# A nanobody interface on a DUF985 protein

The site on this target, a DUF985 domain-containing protein from Spirochaetota, posed a problem of mixed chemistry. Nonpolar side chains lay among acidic and basic ones, across helix, strand and loop. A binder had to cover the oily surfaces while leaving the charges and exposed backbone groups with either a partner or access to water.

Target sequence: MNLKEYAKTFDLLPLEGEGGFFRRVHTFKDGSVIYYALDKEDFSHTHRLMTEEVWFHLDGSPVTIVLIDPEGNEEEHLLDKSNPILVVPGLWWQSARPKEGAALCATVMSPAWNEEEFTLAEEAFVNLHPKTRRLVQ

Starting nanobody (VHH): EVQLVESGGGLVQTGGSLRLSCTASGSISKFPSMGWYRQVPGTQYELVAGIVSRTTLVYEDSVKGRFTISRDNAKNTLYLQMNSLKPEDTGMYYCAGVDILTGRASWGQGTQVTVSS

The predicted pose of the binder on its target:
């Protein structure tokens, strides 16, 4: 499926700032769950959350996820059918982009997402981190 | 707010060398990652060389083997040694320190490098 087909099938809307398409599926007392769809052109740009986020691969292309820890070290992960779950610690920077076509994921945050807990990286920050730069260029 | 000031730019012939310095008003140890960026007129900034996670060196392919980045925390200074300069290296060179907590950069004012044929 392409990104437009995922968006139609799962009733997704554009995610402002970060990129991709999402829909909040549920909010419980201490967390939230979304569908999240992305492709090579519309993907998760470099951002930081104050809280932990868990990614689940549901369908489509493998997704490359690059993390930056609080010391500036980069980690590259592949989210796919063989490795379908990735935990992103709070305060780490993250970027995600599919390798081939569109992908459908779910993410869980605990506590629930809050706009005050979201920060986009500036271009200079991205460009200094080679794995991140290579992913998001 | 830490201020960054570049120096050492100038006019040099092809094949020549320059050493750029970037001196901070405060401790550069607050920046685990720092870099030198350059701007060619009409384009966006491009990373030339960086120090990532305090120790990992990064270079753009076009400058590898010719440029060397280093930092001296005691002098609060980041350096860029530029050897075997080419006309294509001409541009405004900026020092930046990246704040890992905010994802923002602190920039210097820039120093001009002009390489004549």
């Amino acid at each position: 499926m392409n990104l437009k087909e995922y968006a139609k099938t799962f009733d997704l809307l554009p995610l402002e700032g970060e990129g991709g398409f999402f829909r909040r599926v549920h909010t419980f007392k201490d967390g939230s769950v979304i569908y999240y769809a992305l492709d090579k052109e519309d993907f998760s740009h470099t951002h930081r959350l104050m809280t932990e986020e868990v990614w689940f691969h549901l369908d489509g292309s493998p997704v490359t996820i690059v993390l930056i820890d609080p010391e500036g070290n980069e980690e590259e992960h592949l989210l796919d059918k063989s490795n379908p779950i990735l935990v992103v610690p709070g305060l780490w920077w993250q970027s995600a982009r599919p390798k081939e076509g569109a992908a459908l994921c779910a993410t869980v945050m605990s506590p629930a997402w809050n706009e005050e807990e979201f920060t986009l990286a500036e271009e200079a920050f991205v460009n200094l981190h080679p794995k991140t730069r290579r992913l998001v260029q | 707010e830490v201020q960054l000031v570049e120096s050492g730019g100038g006019l040099v012939q092809t094949g020549g060398s320059l050493r750029l310095s970037c001196t901070a008003s405060g401790s550069i140890s607050k920046f685990p990652s720092m870099g030198w960026y350059r701007q060619v007129p009409g384009t966006q900034y491009e990373l030339v060389a960086g120090i990532v996670s305090r120790t990992t060196l990064v270079y753009e392919d076009s400058v590898k083997g010719r440029f060397t980045i280093s930092r001296d925390n005691a002098k609060n200074t980041l350096y860029l040694q530029m050897n075997s300069l080419k006309p294509e290296d001409t541009g405004m060179y900026y020092c930046a320190g990246v704040d890992i907590l905010t994802g923002r950069a602190s920039w210097g004012q820039g120093t001009q490098v002009t390489v004549s044929s």

All structures and effects on binding described here came from computation, and none was measured. Residues are numbered sequentially along each chain, without an antibody numbering scheme. Every replacement was in the binder, and each mutant was built from and compared with the best design up to that point, called the reference.

In the starting model, binder CDR3 ran past target R48, P70, W93, E122 and F125, while CDR2 reached target E71, L128 and P130. The framework met target A124, N127, L128 and R133.

## Contacts in the CDR loops

T102->P gave a much poorer predicted binder. The CDR3 threonine had only grazed target R48, W93 and T119, and the mutant could not be placed on the target with confidence. Proline removes a backbone NH and restricts the chain, so it may have distorted a stretch in which the neighbouring binder residues L101 and G103 made backbone hydrogen bonds to the target.

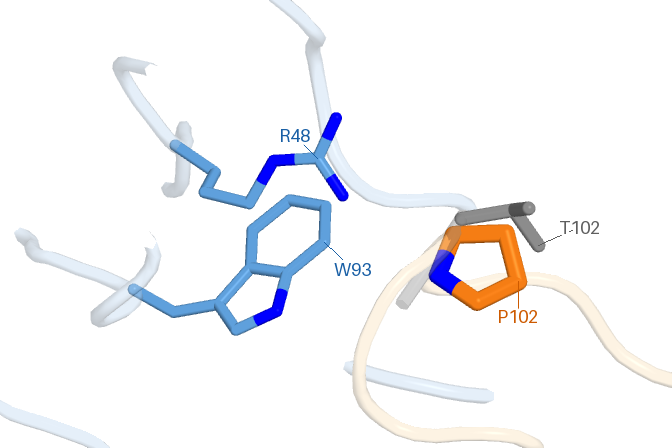
T102->P beside target R48 and W93, with the old side chain in gray, the new one in orange and target residues in blue. Dashes in these pictures mark polar contacts in a single prediction; only those that persist from model to model count as bonds in the text.

With G35->S in CDR1, predicted affinity was far lower. The glycine had made only marginal contact with target L128, and the serine mutant yielded no reliable complex. So light a contact did not explain the loss, although there may have been little room for a side chain.

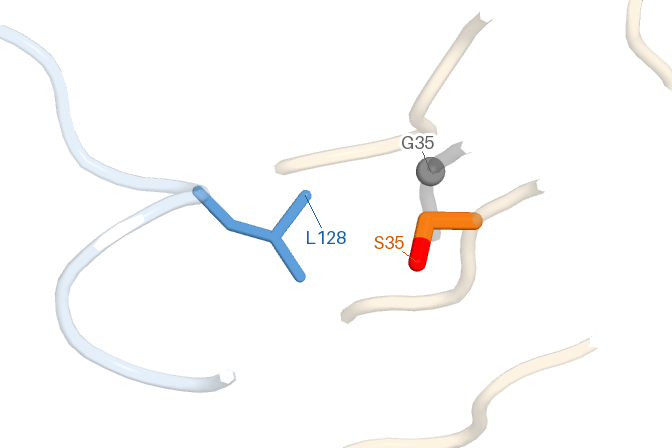
G35->S near target L128.

The double mutant V58->P/R104->F was a poorer predicted binder. In CDR2, V58 had rested against target P130, and in CDR3, R104 had both packed against target E122 and formed a salt bridge with it. The mutant's placement was uncertain. Phenylalanine cannot pair with a carboxylate and proline could have strained the binder's backbone, but the two effects could not be separated.

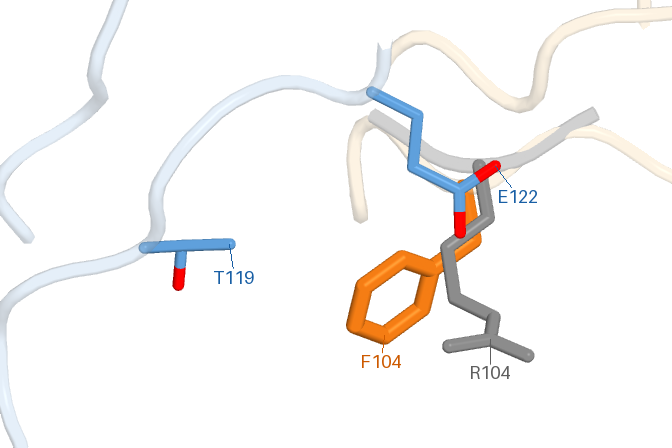
R104->F with target T119 and E122.

## CDR3 near target W93

I100->F raised predicted affinity. The isoleucine had packed against target P70 and F125, whereas the phenylalanine lay against target I68, D69, P70, L91 and W93. The backbone hydrogen bond to W93 was retained. The broad ring probably covered this largely nonpolar patch more fully than the smaller, branched side chain.

Contacts also shifted elsewhere. Binder P32 met target E71, and binder V52 moved from target L128 to P130, while binder V58 left P130 and binder S53 lost its hydrogen bond to the E71 backbone. The mutant became the reference.

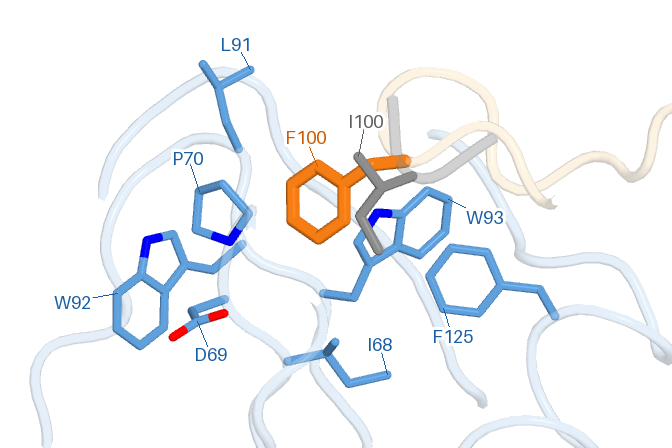
I100->F among target I68, D69, P70, L91, W92, W93 and F125.

S33->N/T102->F produced a better predicted binder. In the reference, S33 of CDR1 had packed against target L128 and hydrogen-bonded to target H129, but the asparagine only brushed L128. F102, like the threonine before it, lay at the fringe of target W93, T119 and L120.

The contacts of the new side chains therefore did not account for the gain, and neither replacement could be credited alone. Around them, binder L47 gained packing on target N127, V52 returned to target L128, and S53 recovered its bond to the target E71 backbone. The P32 contact with E71, the V52 contact with P130 and an S53 contact with target G72 were lost. Both replacements were carried forward with F100 in the new reference.

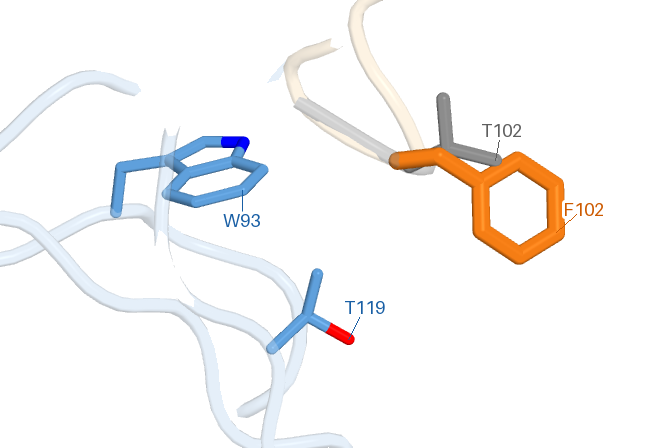
T102->F next to target W93 and T119.

Predicted affinity fell sharply for D99->E/F102->Y. Binder position 99 only skimmed target F125 with either acid. The tyrosine kept the light contacts with target W93, T119 and L120 and added an equally light one with R48. These small differences left the loss unexplained, and neither replacement was kept.

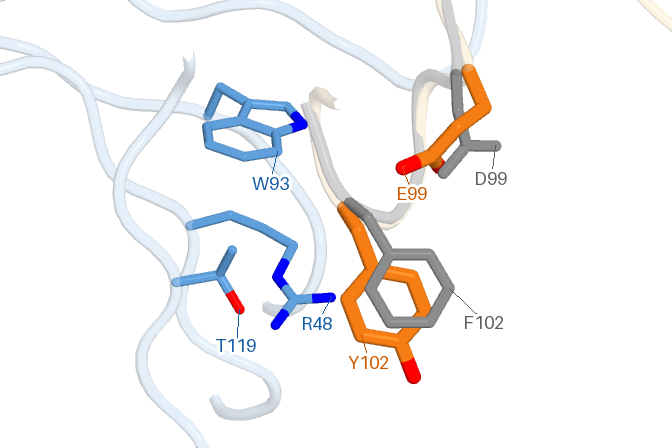
F102->Y and D99->E, shown with target R48, W93 and T119.

## The CDR3 segment along target E122

A105->Y made the nanobody a far poorer predicted binder. The alanine had hydrogen-bonded through its backbone to target E122, and no dependable model of the mutant complex emerged. Tyrosine has the same backbone groups, so its bulk was the likelier obstacle where the chains ran close together.

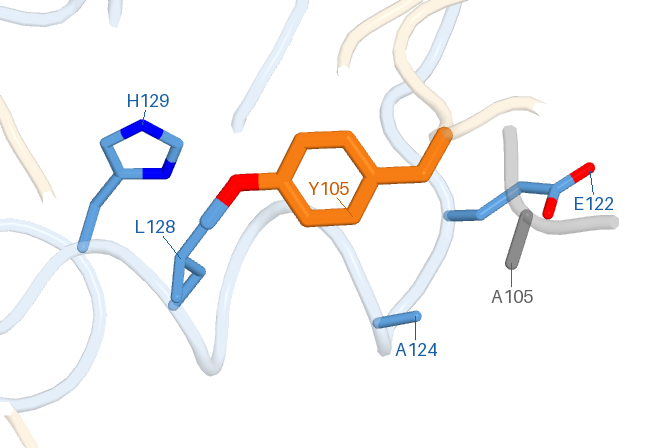
A105->Y with target E122, A124, L128 and H129.

For G103->Y/R104->N, predicted affinity was much lower. G103 had formed a backbone-to-backbone hydrogen bond with target E122, and R104 in this reference packed against the same glutamate, though without the earlier salt bridge. The mutant's position on the target was unresolved. A ring in place of glycine could have crowded the backbone pairing, and asparagine lacked the reach and charge of arginine. Either change might have been responsible.

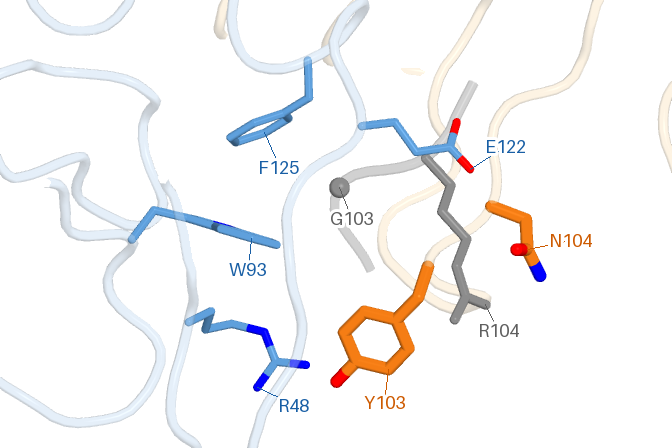
G103->Y/R104->N laid onto the earlier design's pose, with target R48, W93, E122 and F125.

## CDR3 between target P70 and E122

F100->Y/L101->M lowered predicted affinity substantially. In the current reference, F100 packed against target D69, P70, W93 and F125, and the L101 backbone hydrogen-bonded to target R48. The mutant gave no trustworthy binding geometry. The tyrosine hydroxyl may have fitted badly in the space around the ring, but the accompanying methionine prevented a firm assignment.

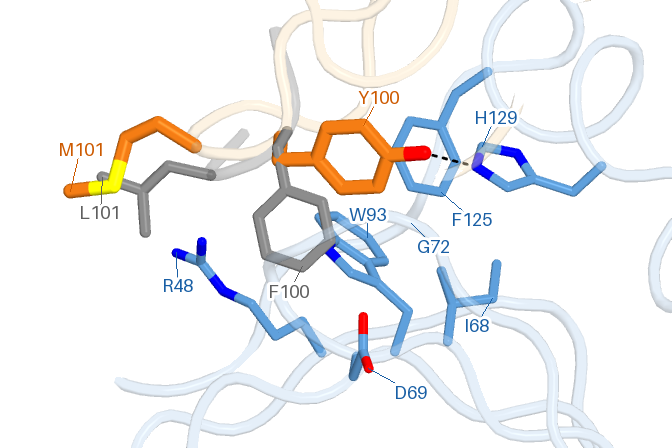
F100->Y/L101->M amid target R48, I68, D69, G72, W93, F125 and H129.

The single mutant F100->G was a much poorer predicted binder. Glycine preserved the backbone hydrogen bond to target W93 but gave up all of the ring's packing, and binder G103 lost its backbone bond to target E122. The side chain at position 100 thus appeared both to supply contact and to help hold the neighbouring loop in place.

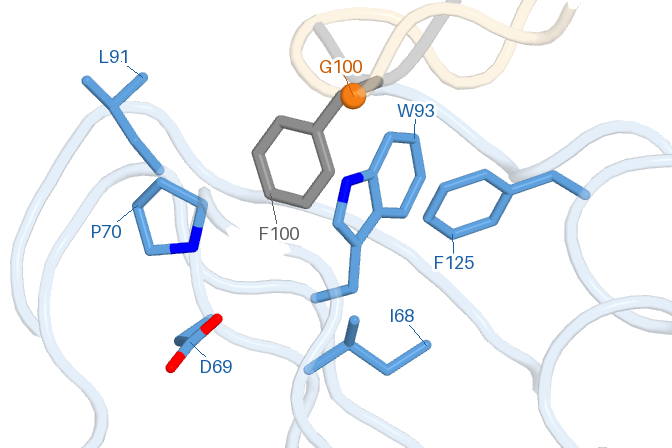
F100->G with target I68, D69, P70, L91, W93 and F125.

F100->L/F102->P led to far lower predicted affinity. The replacements removed the ring packed against target D69, P70, W93 and F125 and the one at the edge of W93, T119 and L120. No convincing arrangement of the complex was found. The result agreed with the earlier loss for proline at 102, although the smaller leucine could also have contributed.

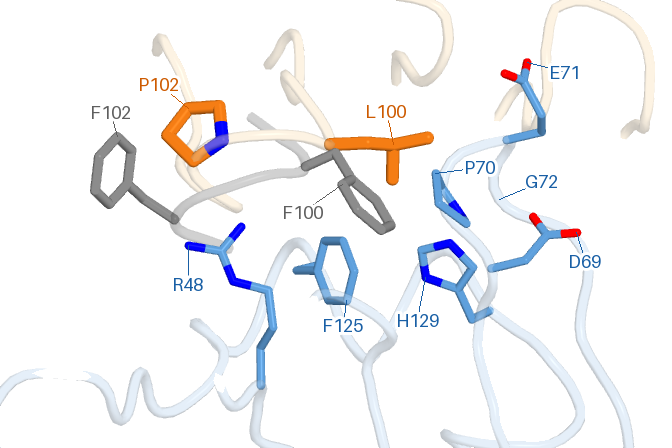
F100->L/F102->P, shown with target R48, D69, P70, E71, G72, F125 and H129.

R104->H reduced predicted affinity by a wide margin. The arginine had lain against target E122, whereas the histidine mutant could not be modelled in the site with any assurance. Histidine is shorter and mostly uncharged at neutral pH. This single replacement suggested that the length of arginine, its positive charge, or both suited the acidic neighbour.

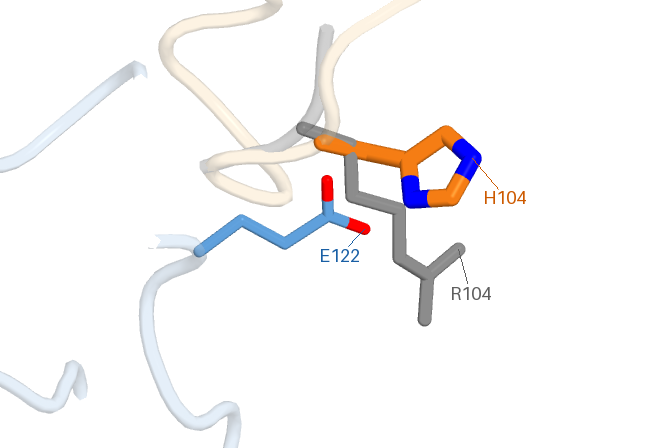
R104->H beside target E122.

The V58->L/R104->E mutant was a far poorer predicted binder. Leucine maintained the valine's packing on target P130. E104 still packed against target E122, but it brought two negative charges together, and binder A105 lost its backbone hydrogen bond to that residue.

Binder N33 gained hydrogen bonds to target H129 and the L128 backbone, and binder S53 switched its backbone partner from target E71 to G72, without offsetting the loss. Charge repulsion was the most plausible cause, though the glutamate was not tested alone.

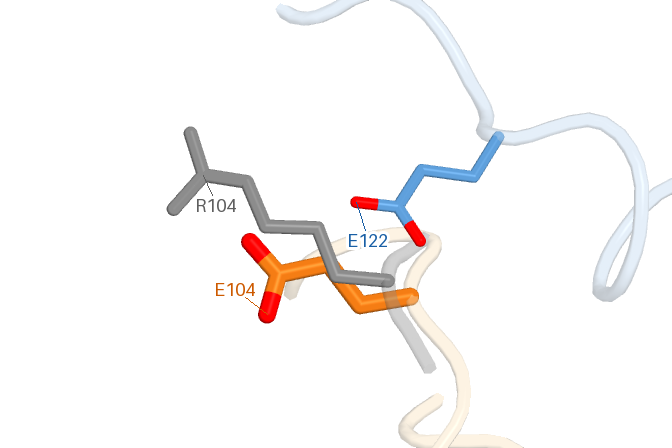
R104->E facing target E122.

Predicted affinity was much lower with M34->R/F100->L. Position 34 in CDR1 hardly reached target L128 as either methionine or arginine. L100 kept the backbone bond to target W93 and the contact with F125, but its side chain left D69, P70 and W93 for E71 and G72. Poorer coverage of the nonpolar patch was one likely cost. Residue 34 of the binder also occupies a position that usually points into a nanobody's core, where a charge could have disturbed the fold.

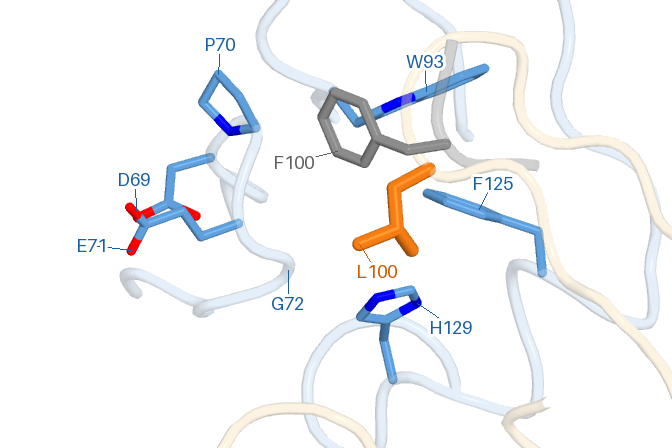
F100->L with target D69, P70, E71, G72, W93, F125 and H129.

G103->M yielded a much poorer predicted binder. The glycine had paired with the backbone of target E122, and the way the mutant bound remained uncertain. Together with the earlier tyrosine mutant, this suggested that the position had no room for a large side chain or needed a backbone conformation that favors glycine.

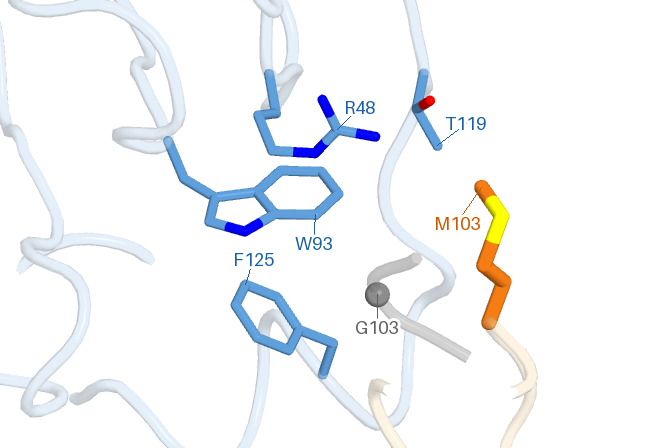
G103->M laid onto the earlier design's pose, with target R48, W93, T119 and F125.

With F100->M, predicted affinity was lower. Methionine retained the backbone bond to target W93 and the packing on P70 and F125. It also reached target G72, but no longer packed against D69 or W93. The loss was smaller than with glycine, consistent with a flexible nonpolar chain replacing only part of the ring's contact. The reference was unchanged.

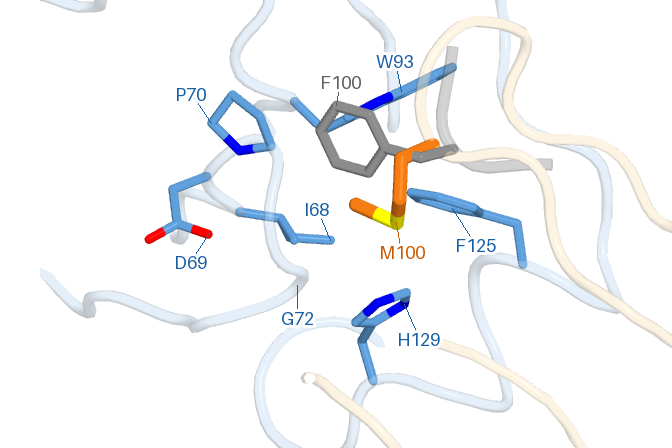
F100->M among target I68, D69, P70, G72, W93, F125 and H129.

## The interface as a whole

The best design carried S33->N/I100->F/T102->F. It was a far better predicted binder than the starting nanobody, and its interface was modelled with moderate confidence.

Final sequence: EVQLVESGGGLVQTGGSLRLSCTASGSISKFPNMGWYRQVPGTQYELVAGIVSRTTLVYEDSVKGRFTISRDNAKNTLYLQMNSLKPEDTGMYYCAGVDFLFGRASWGQGTQVTVSS

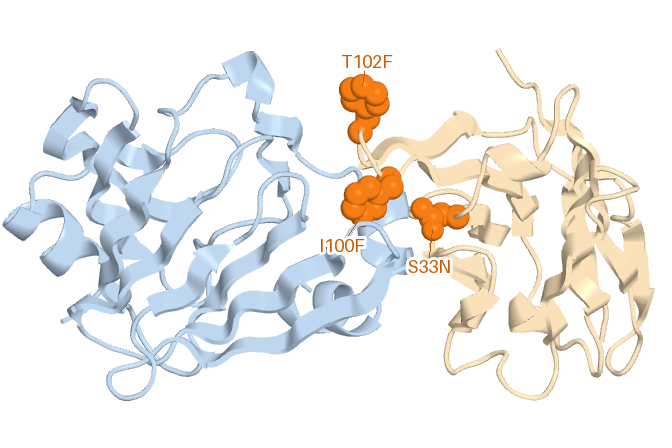
The final complex, with the target in pale blue, the binder in pale orange and the side chains that differ from the start as orange spheres.

The predictions favored a CDR3 that combined aromatic packing with close backbone contact. At binder position 100, phenylalanine best covered target D69, P70, W93 and F125, outperforming isoleucine, methionine and glycine in single replacements. Along target E122, the favored residues were glycine at 103, the long, basic arginine at 104 and the small alanine at 105. The backbones of binder F100 and L101 added hydrogen bonds to target W93 and R48. N33 and F102 were favored as a pair, despite little direct contact.

The rest of the modelled interface was largely nonpolar. Binder L47, V52 and V98 covered target L128, V58 met P130, and Y37 and W107 packed on A124. Hydrogen bonds from binder Y37 and S53 to the target backbone and a salt bridge from binder E60 to target R133 completed it. Of these residues only V58 was varied, and never alone, so their roles rested on the models.

The predictions argued against proline at binder position 102, bulky side chains at 103 or 105, serine in place of G35, and loss of the ring at 100. They also disfavored histidine at 104 and, on less direct evidence, a negative charge there beside target E122.